# Design review of a nanobody against ribosomal protein uS8

The target was small ribosomal subunit protein uS8 from the Patescibacteria group.

Target sequence: MSLSDPLGDMIARIKNGYMARKIDVEIPYSGVKEALALVLKRYKYVGEVATNESKRKFTIKLLYNQSKPAITEISRISKPGLRQYAGIRDLGKFQSGLGFLILSTPKGIKTHIEAKKEKVGGELICRIW

Starting nanobody, numbered sequentially along the chain: QVQLVESGGGLVQAGGSLRLSCAASGFTFRILGMAWYRQAPGKEREWVAAIILGPDITRYADSVKGRFTISRDNAKNTVYLQMNSLKPEDTAVYYCNVKVKIGPNKYKDYWGQGTQVTVSA

Here is the predicted structure of the unmutated complex.
Amino acid sequence: MSLSDPLGDMIARIKNGYMARKIDVEIPYSGVKEALALVLKRYKYVGEVATNESKRKFTIKLLYNQSKPAITEISRISKPGLRQYAGIRDLGKFQSGLGFLILSTPKGIKTHIEAKKEKVGGELICRIW
Amino acid sequence: QVQLVESGGGLVQAGGSLRLSCAASGFTFRILGMAWYRQAPGKEREWVAAIILGPDITRYADSVKGRFTISRDNAKNTVYLQMNSLKPEDTAVYYCNVKVKIGPNKYKDYWGQGTQVTVSA
Repeated sequence: MSLSDPLGDMIARIKNGYMARKIDVEIPYSGVKEALALVLKRYKYVGEVATNESKRKFTIKLLYNQSKPAITEISRISKPGLRQYAGIRDLGKFQSGLGFLILSTPKGIKTHIEAKKEKVGGELICRIW
Repeated sequence: QVQLVESGGGLVQAGGSLRLSCAASGFTFRILGMAWYRQAPGKEREWVAAIILGPDITRYADSVKGRFTISRDNAKNTVYLQMNSLKPEDTAVYYCNVKVKIGPNKYKDYWGQGTQVTVSA
């Protein structure tokens, strides 16, 4: 069960990469992992996302602002064995402050702001700020 | 003891400016970020602006982008909200919020008492 949490593994690799002040991290490839990485890039939590030609793995550049990691905190929400979901009405009640909830939705990986605009709910992947 | 002190509110005419401040003291835990919220009479509290301390990333609600600027004084744990081009719709009690990390994946929010901003037509 925990060995089959690929998004949790990806999140851990990014956290550890920042803690070790790495330039980049390598992630075993999957479509959903790449989609999450592109959301993180869109919101400037990570830099360039590069997939090699074999699609066995991809690389995420880590970003530092004034020597500080661009991600302050990232926490897994839904886990194997305890899945957590939010519907459209739940998204309307979330008060955005310092960061984002990131969801897996029928329309792809979205922040709670994007999901609200597109009127979809989904599985809560993580909280990030 | 933990204290959040907002100041700088008042009465101003439309098109005018105000600068709010929030001084945070007495925190023993690391402050992750500070934010401003506001609540008009009969409405739910809404987020206005935030700053994530460390990388100093700022974020704004769409209704205030281009008019409001959040900033900080690192030496004093003080955050400011510069409010320009004020509109009557900006009338509200403005609250300072501080988020701290109290453990692994554990966070706590602290709120100030609020400062009134009134924008007359």

All structures and binding effects described here were predicted computationally, not measured.

1. For the binder in complex with the target, Y107Q was predicted to enhance affinity greatly. With tyrosine at this CDR3 position, the starting design could not be placed reliably on uS8. The smaller, polar Gln107 lay against target Trp129, suggesting that a flexible amide fitted beside the indole better than a second ring. This candidate became the running best.

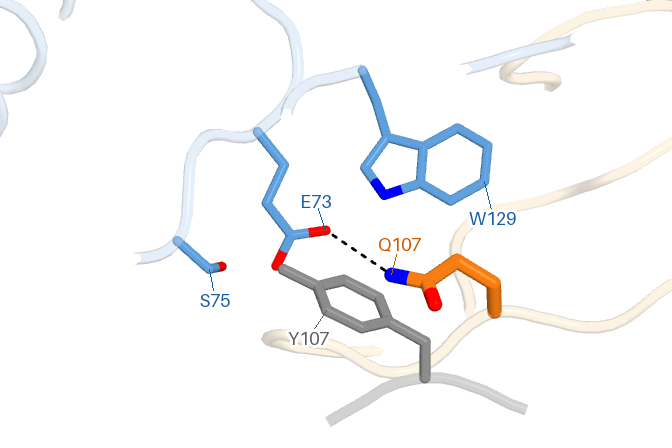
Y107Q, with the old side chain in gray, the new one in orange, and target Glu73, Ser75 and Trp129 in blue. The close-ups each come from a single predicted structure, whose polar contacts are dashed; a bond that most other predictions lack is treated as absent in the text.

2. Engineered into the running best, M34I loosened predicted binding. Both methionine and isoleucine at this CDR1 position only grazed target Leu98, but binder Ala50 lost its packing against target Gly97. Branching near the backbone may have disturbed the surrounding binder surface, and Met34 stayed.

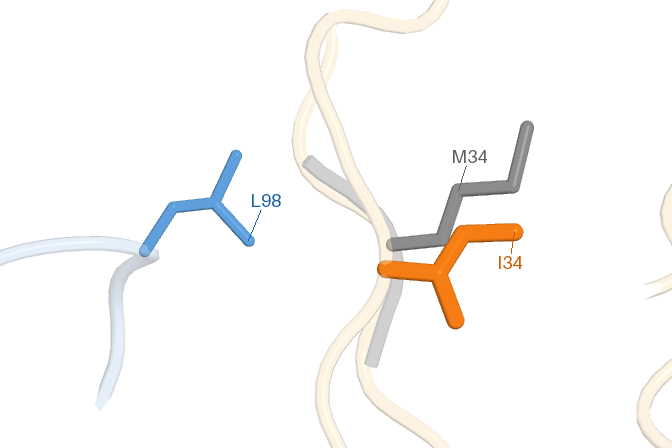
M34I beside target Leu98.

3. The verdict on G54D was a loss in predicted affinity. In CDR2, Gly54 had made a backbone hydrogen bond to target Asn65, whereas Asp54 merely brushed target Lys68, with the binder in a different pose. The loop may need a conformation that glycine adopts more easily, and the mutation was dropped.

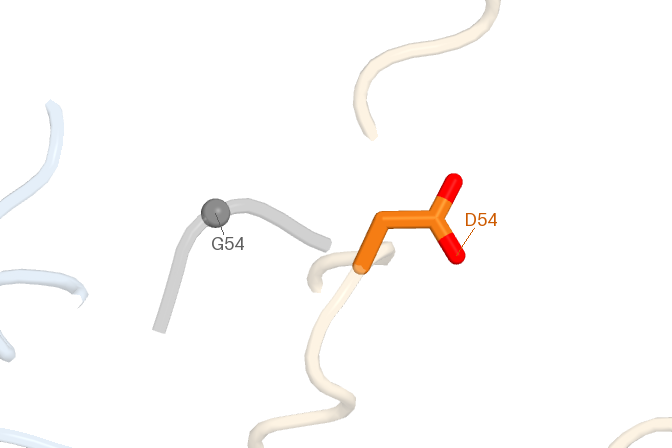
G54D, with the old binder laid onto the new pose and no target residue near enough to draw.

4. Binding-wise, the N97W variant was predicted to be impaired. At the base of CDR3, Asn97 had scarcely reached target Leu98, while tryptophan packed against both Gly97 and Leu98. The pose shifted: binder Tyr37 and Trp47 gained hydrogen bonds to the backbone of target Gly97, but binder Leu32 and Ile52 left target Thr72 and Phe100, respectively. The added bulk apparently cost more than it supplied, so Asn97 remained.

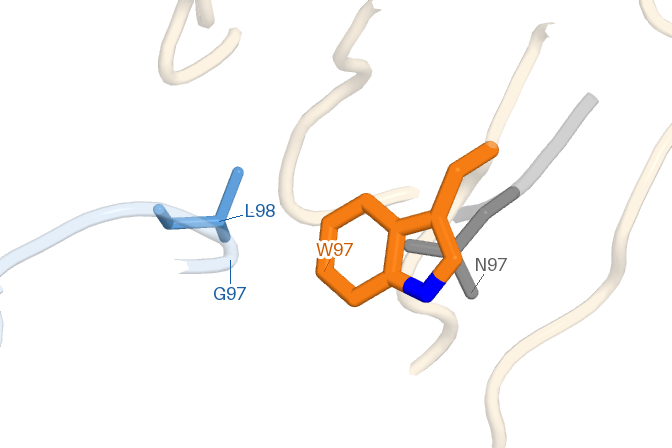
N97W with target Gly97 and Leu98.

5. Due to G103M, the modelled interaction was undermined. Gly103 in CDR3 had lightly touched target Glu73, and methionine found no lasting partner. The binder shifted, gaining a salt bridge from its Glu44 to target Lys116, while its Leu32 came off target Thr72 and its Trp47 and Ala50 came off target Gly97. Loop flexibility may have mattered here, and glycine was retained.

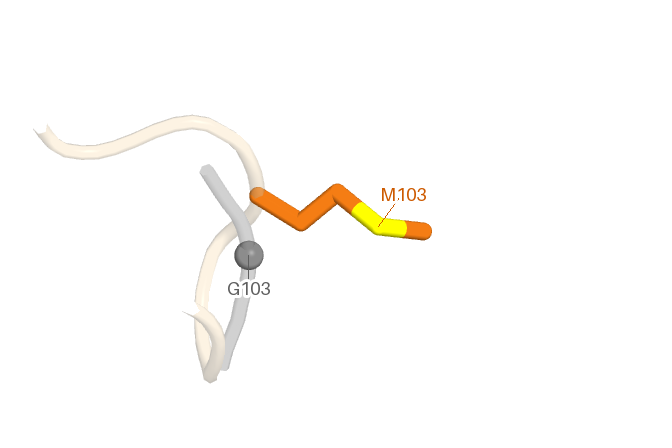
G103M, with the old binder overlaid on the new pose and no target residue within drawing range.

6. In the complex, D56E was predicted to be roughly affinity-neutral. The extra methylene turned a glancing contact between this CDR2 residue and target Asn65 into packing, with the negative charge unchanged. Closer contact brought no clear benefit, and the mutation was not carried forward.

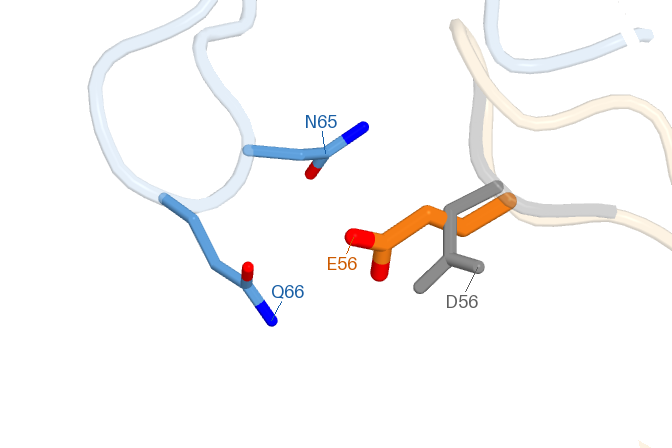
D56E near target Asn65 and Gln66.

7. Introduced into the running best, K99Y sharply loosened predicted binding. Lys99 in CDR3 had rested against target Leu98 and Trp129, whereas the tyrosine candidate had no dependable pose. Lysine's flexible hydrocarbon stem probably fitted these hydrophobic residues in a way that a rigid ring could not. Lys99 was kept.

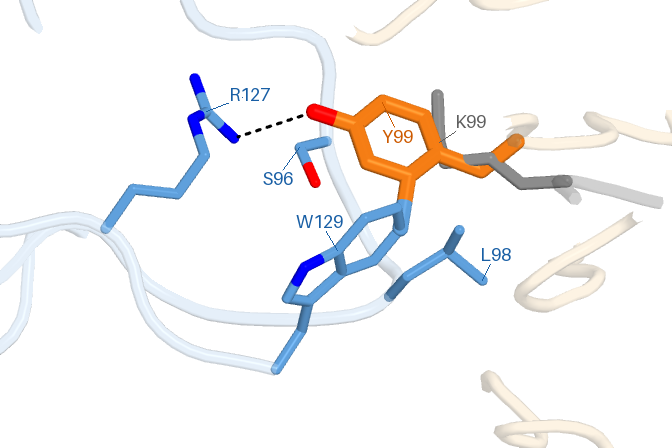
K99Y with target Ser96, Leu98, Arg127 and Trp129.

8. For P55L, the computed verdict was a large loss. Pro55 in CDR2 had packed against target Lys44 and Tyr45, and with leucine the binder could no longer be placed with confidence. Since leucine is also hydrophobic, proline's compact shape or its restraint of the backbone was the likelier requirement. Proline stayed.

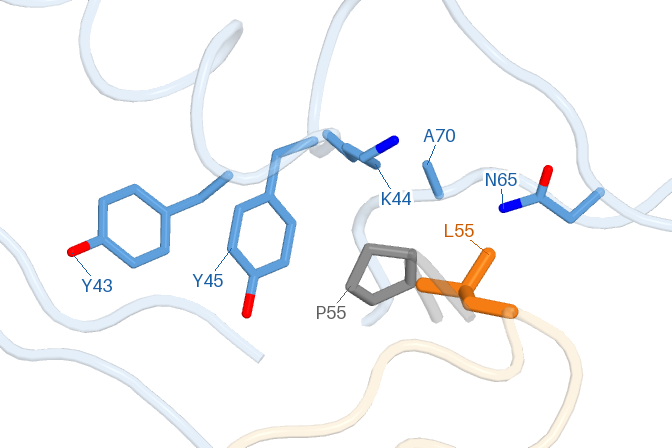
P55L laid onto the earlier design's pose, with target Tyr43, Lys44, Tyr45, Asn65 and Ala70.

9. In predicted binding, the N105K variant was impaired. Asn105 in CDR3 had formed a backbone hydrogen bond to target Glu73 and another hydrogen bond to target Ser75. Lysine lost both and only skimmed Glu73 despite their opposite charges. Binder Arg30 also came close to the like-charged target Lys68, and binder Ala50 left target Gly97. Any of these changes may have contributed, and the candidate was set aside.

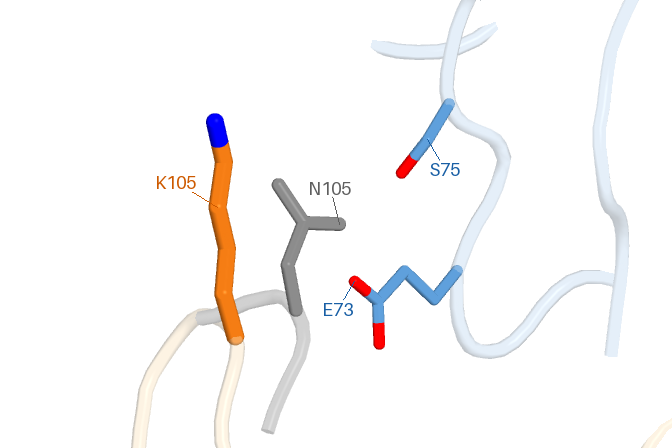
N105K beside target Glu73 and Ser75.

10. Due to D56N, the predicted interaction was reinforced. Aspartate and asparagine at this CDR2 position each made only marginal contact with target Asn65, so the contacts did not explain the gain. Because glutamate had made little difference, removing the negative charge was a plausible cause. D56N joined Y107Q in the running best.

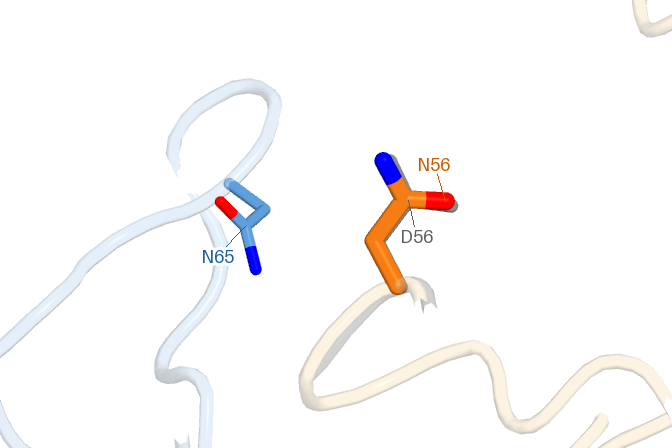
D56N next to target Asn65.

11. For the bound nanobody, N105S was predicted to reduce affinity greatly. Serine preserved the CDR3 hydrogen bonds to target Glu73 and Ser75, and binder Arg30 gained packing against target Thr72, leaving the loss unexplained by contacts. Asn105 was retained, having outperformed both a longer and a shorter side chain.

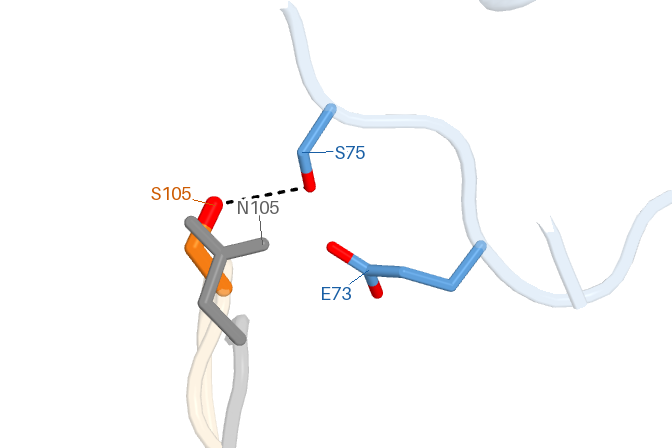
N105S with target Glu73 and Ser75.

12. Built into the running best, R30K loosened modelled binding. Arg30 in CDR1 had just reached target Thr72, while lysine held no consistent contact. The pose moved, separating binder Leu32 from target Thr72 and binder Ile52 from target Phe100, although framework residues gained contacts. Positive charge alone seemed insufficient, and arginine stayed.

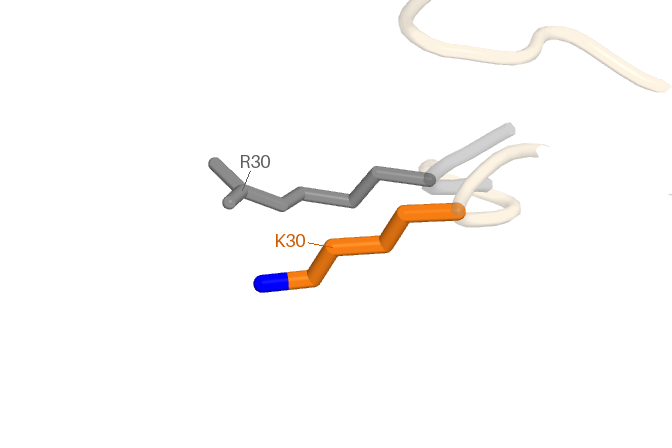
R30K, with the old binder superposed on the new pose and no target residue close enough to show.

13. The predicted verdict on R59I was about neutral. Arg59 in CDR2 had hydrogen-bonded to the backbone of target Gly97 and packed against target Phe100 and Ile113. Isoleucine kept only the Phe100 contact, while binder Ile57 gained packing against target Tyr43, perhaps in compensation. The running best kept Arg59.

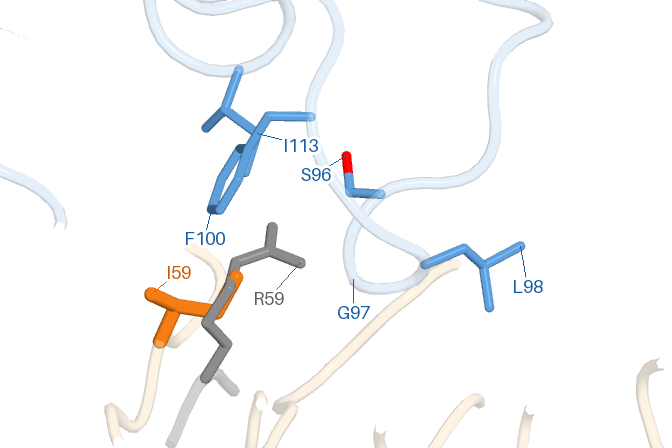
R59I with target Ser96, Gly97, Leu98, Phe100 and Ile113.

14. Binding-wise, the Q107Y reversion was predicted to be severely impaired. Gln107 in CDR3 by now hydrogen-bonded to target Glu73 as well as lying against Trp129, and tyrosine did both too. However, the pose shifted and CDR2 lost contacts: binder Ile52, Gly54 and Pro55 parted from target Phe100, Asn65 and Lys44, respectively. Accommodating the ring apparently compromised another loop, so glutamine remained.

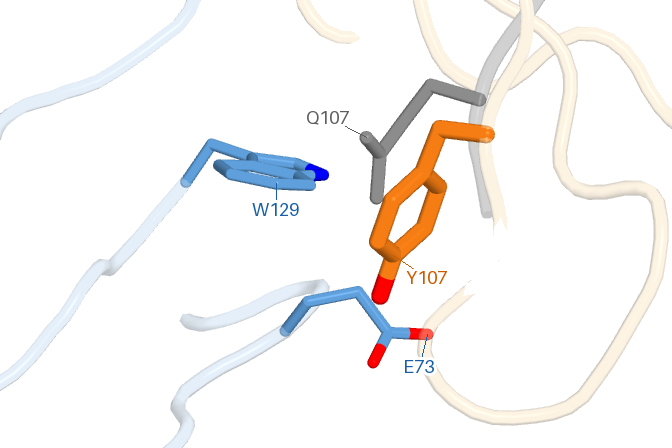
Q107Y beside target Glu73 and Trp129.

15. With M34V, the computed interaction was undermined. Valine, like methionine, made only faint contact from CDR1 to target Leu98. The binder shifted much as it had with R30K, its Tyr37 engaging target Gly97 while its Leu32 and Ile52 left target Thr72 and Phe100. Together with M34I, this suggested that beta-branched residues suited the position poorly. Met34 was kept.

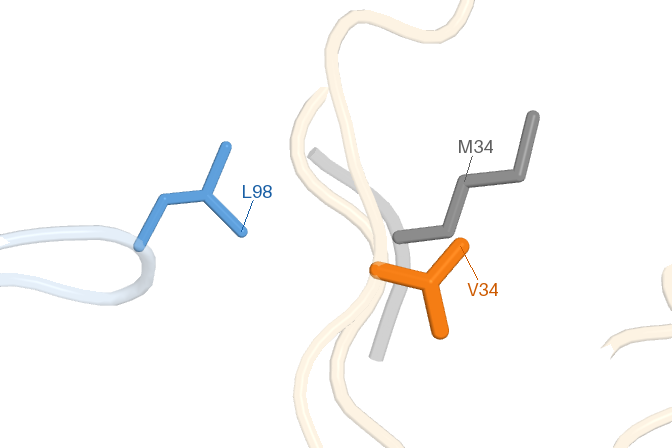
M34V near target Leu98.

16. For the binder on its target, L32I was predicted to enhance affinity. Leu32 in CDR1 had packed against target Thr72 and Trp129, and isoleucine kept only Trp129. Binder Arg30 and Lys101 now packed against Thr72, and Arg30 hydrogen-bonded to the backbone of target Pro69, although binder Arg59 lost target Ile113. The reshaped side chain may have let its neighbours settle closer. The mutation was carried forward.

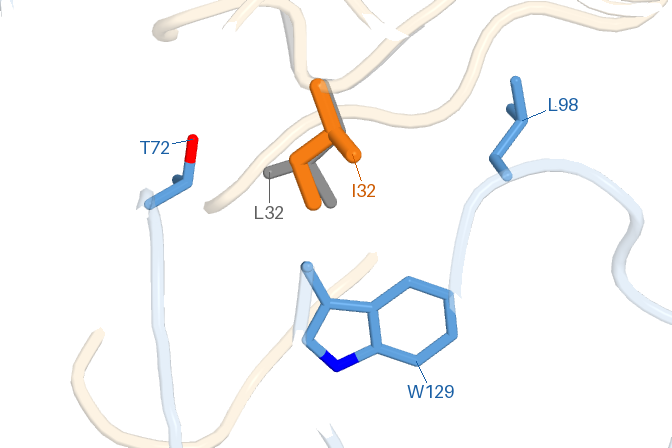
L32I with target Thr72, Leu98 and Trp129.

The best design overall was L32I/D56N/Y107Q, which had a confidently modelled interface and was predicted to bind far better than the start.

Final sequence: QVQLVESGGGLVQAGGSLRLSCAASGFTFRIIGMAWYRQAPGKEREWVAAIILGPNITRYADSVKGRFTISRDNAKNTVYLQMNSLKPEDTAVYYCNVKVKIGPNKQKDYWGQGTQVTVSA

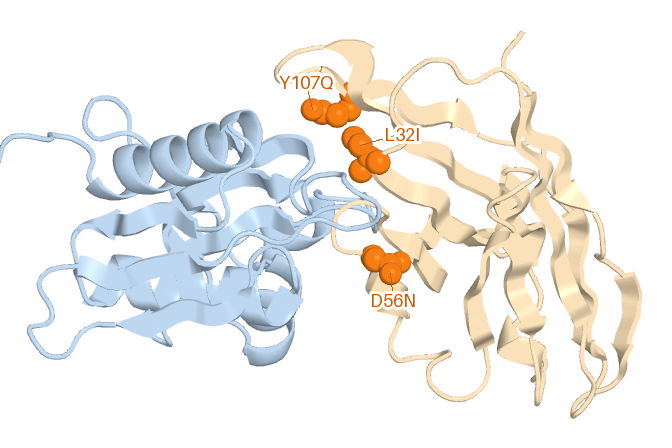
The whole final complex, with the target in pale blue, the binder in pale orange and side chains that differ from the start as orange spheres.

The predictions favored a binder that covered the target's hydrophobic Leu98, Phe100 and Trp129 largely with aliphatic groups: Ile32, Ala35, Ile52, Ile57 and probably the stem of Lys99. Around these, binder Arg30, Lys101, Asn105 and Gln107 supplied hydrogen bonds along the target stretch from Pro69 to Ser75, with amides preferred at 105 and 107. CDR2 did best with Gly54 and Pro55 against target Asn65, Lys44 and Tyr45, and with neutral asparagine at 56, while position 59 accepted arginine or isoleucine. Framework Tyr37 and Trp47 met the target loop around Gly97, and binder Asp62 paired with target Lys117, though none of these was mutated.

The predictions disfavored aromatic rings at binder positions 97, 99 and 107, beta-branching at 34, lysine at 30, and the replacements tried for Gly54, Pro55, Gly103 and Asn105. They also argued against trading loop contacts with target Thr72 or Phe100 for extra framework contacts in a shifted pose.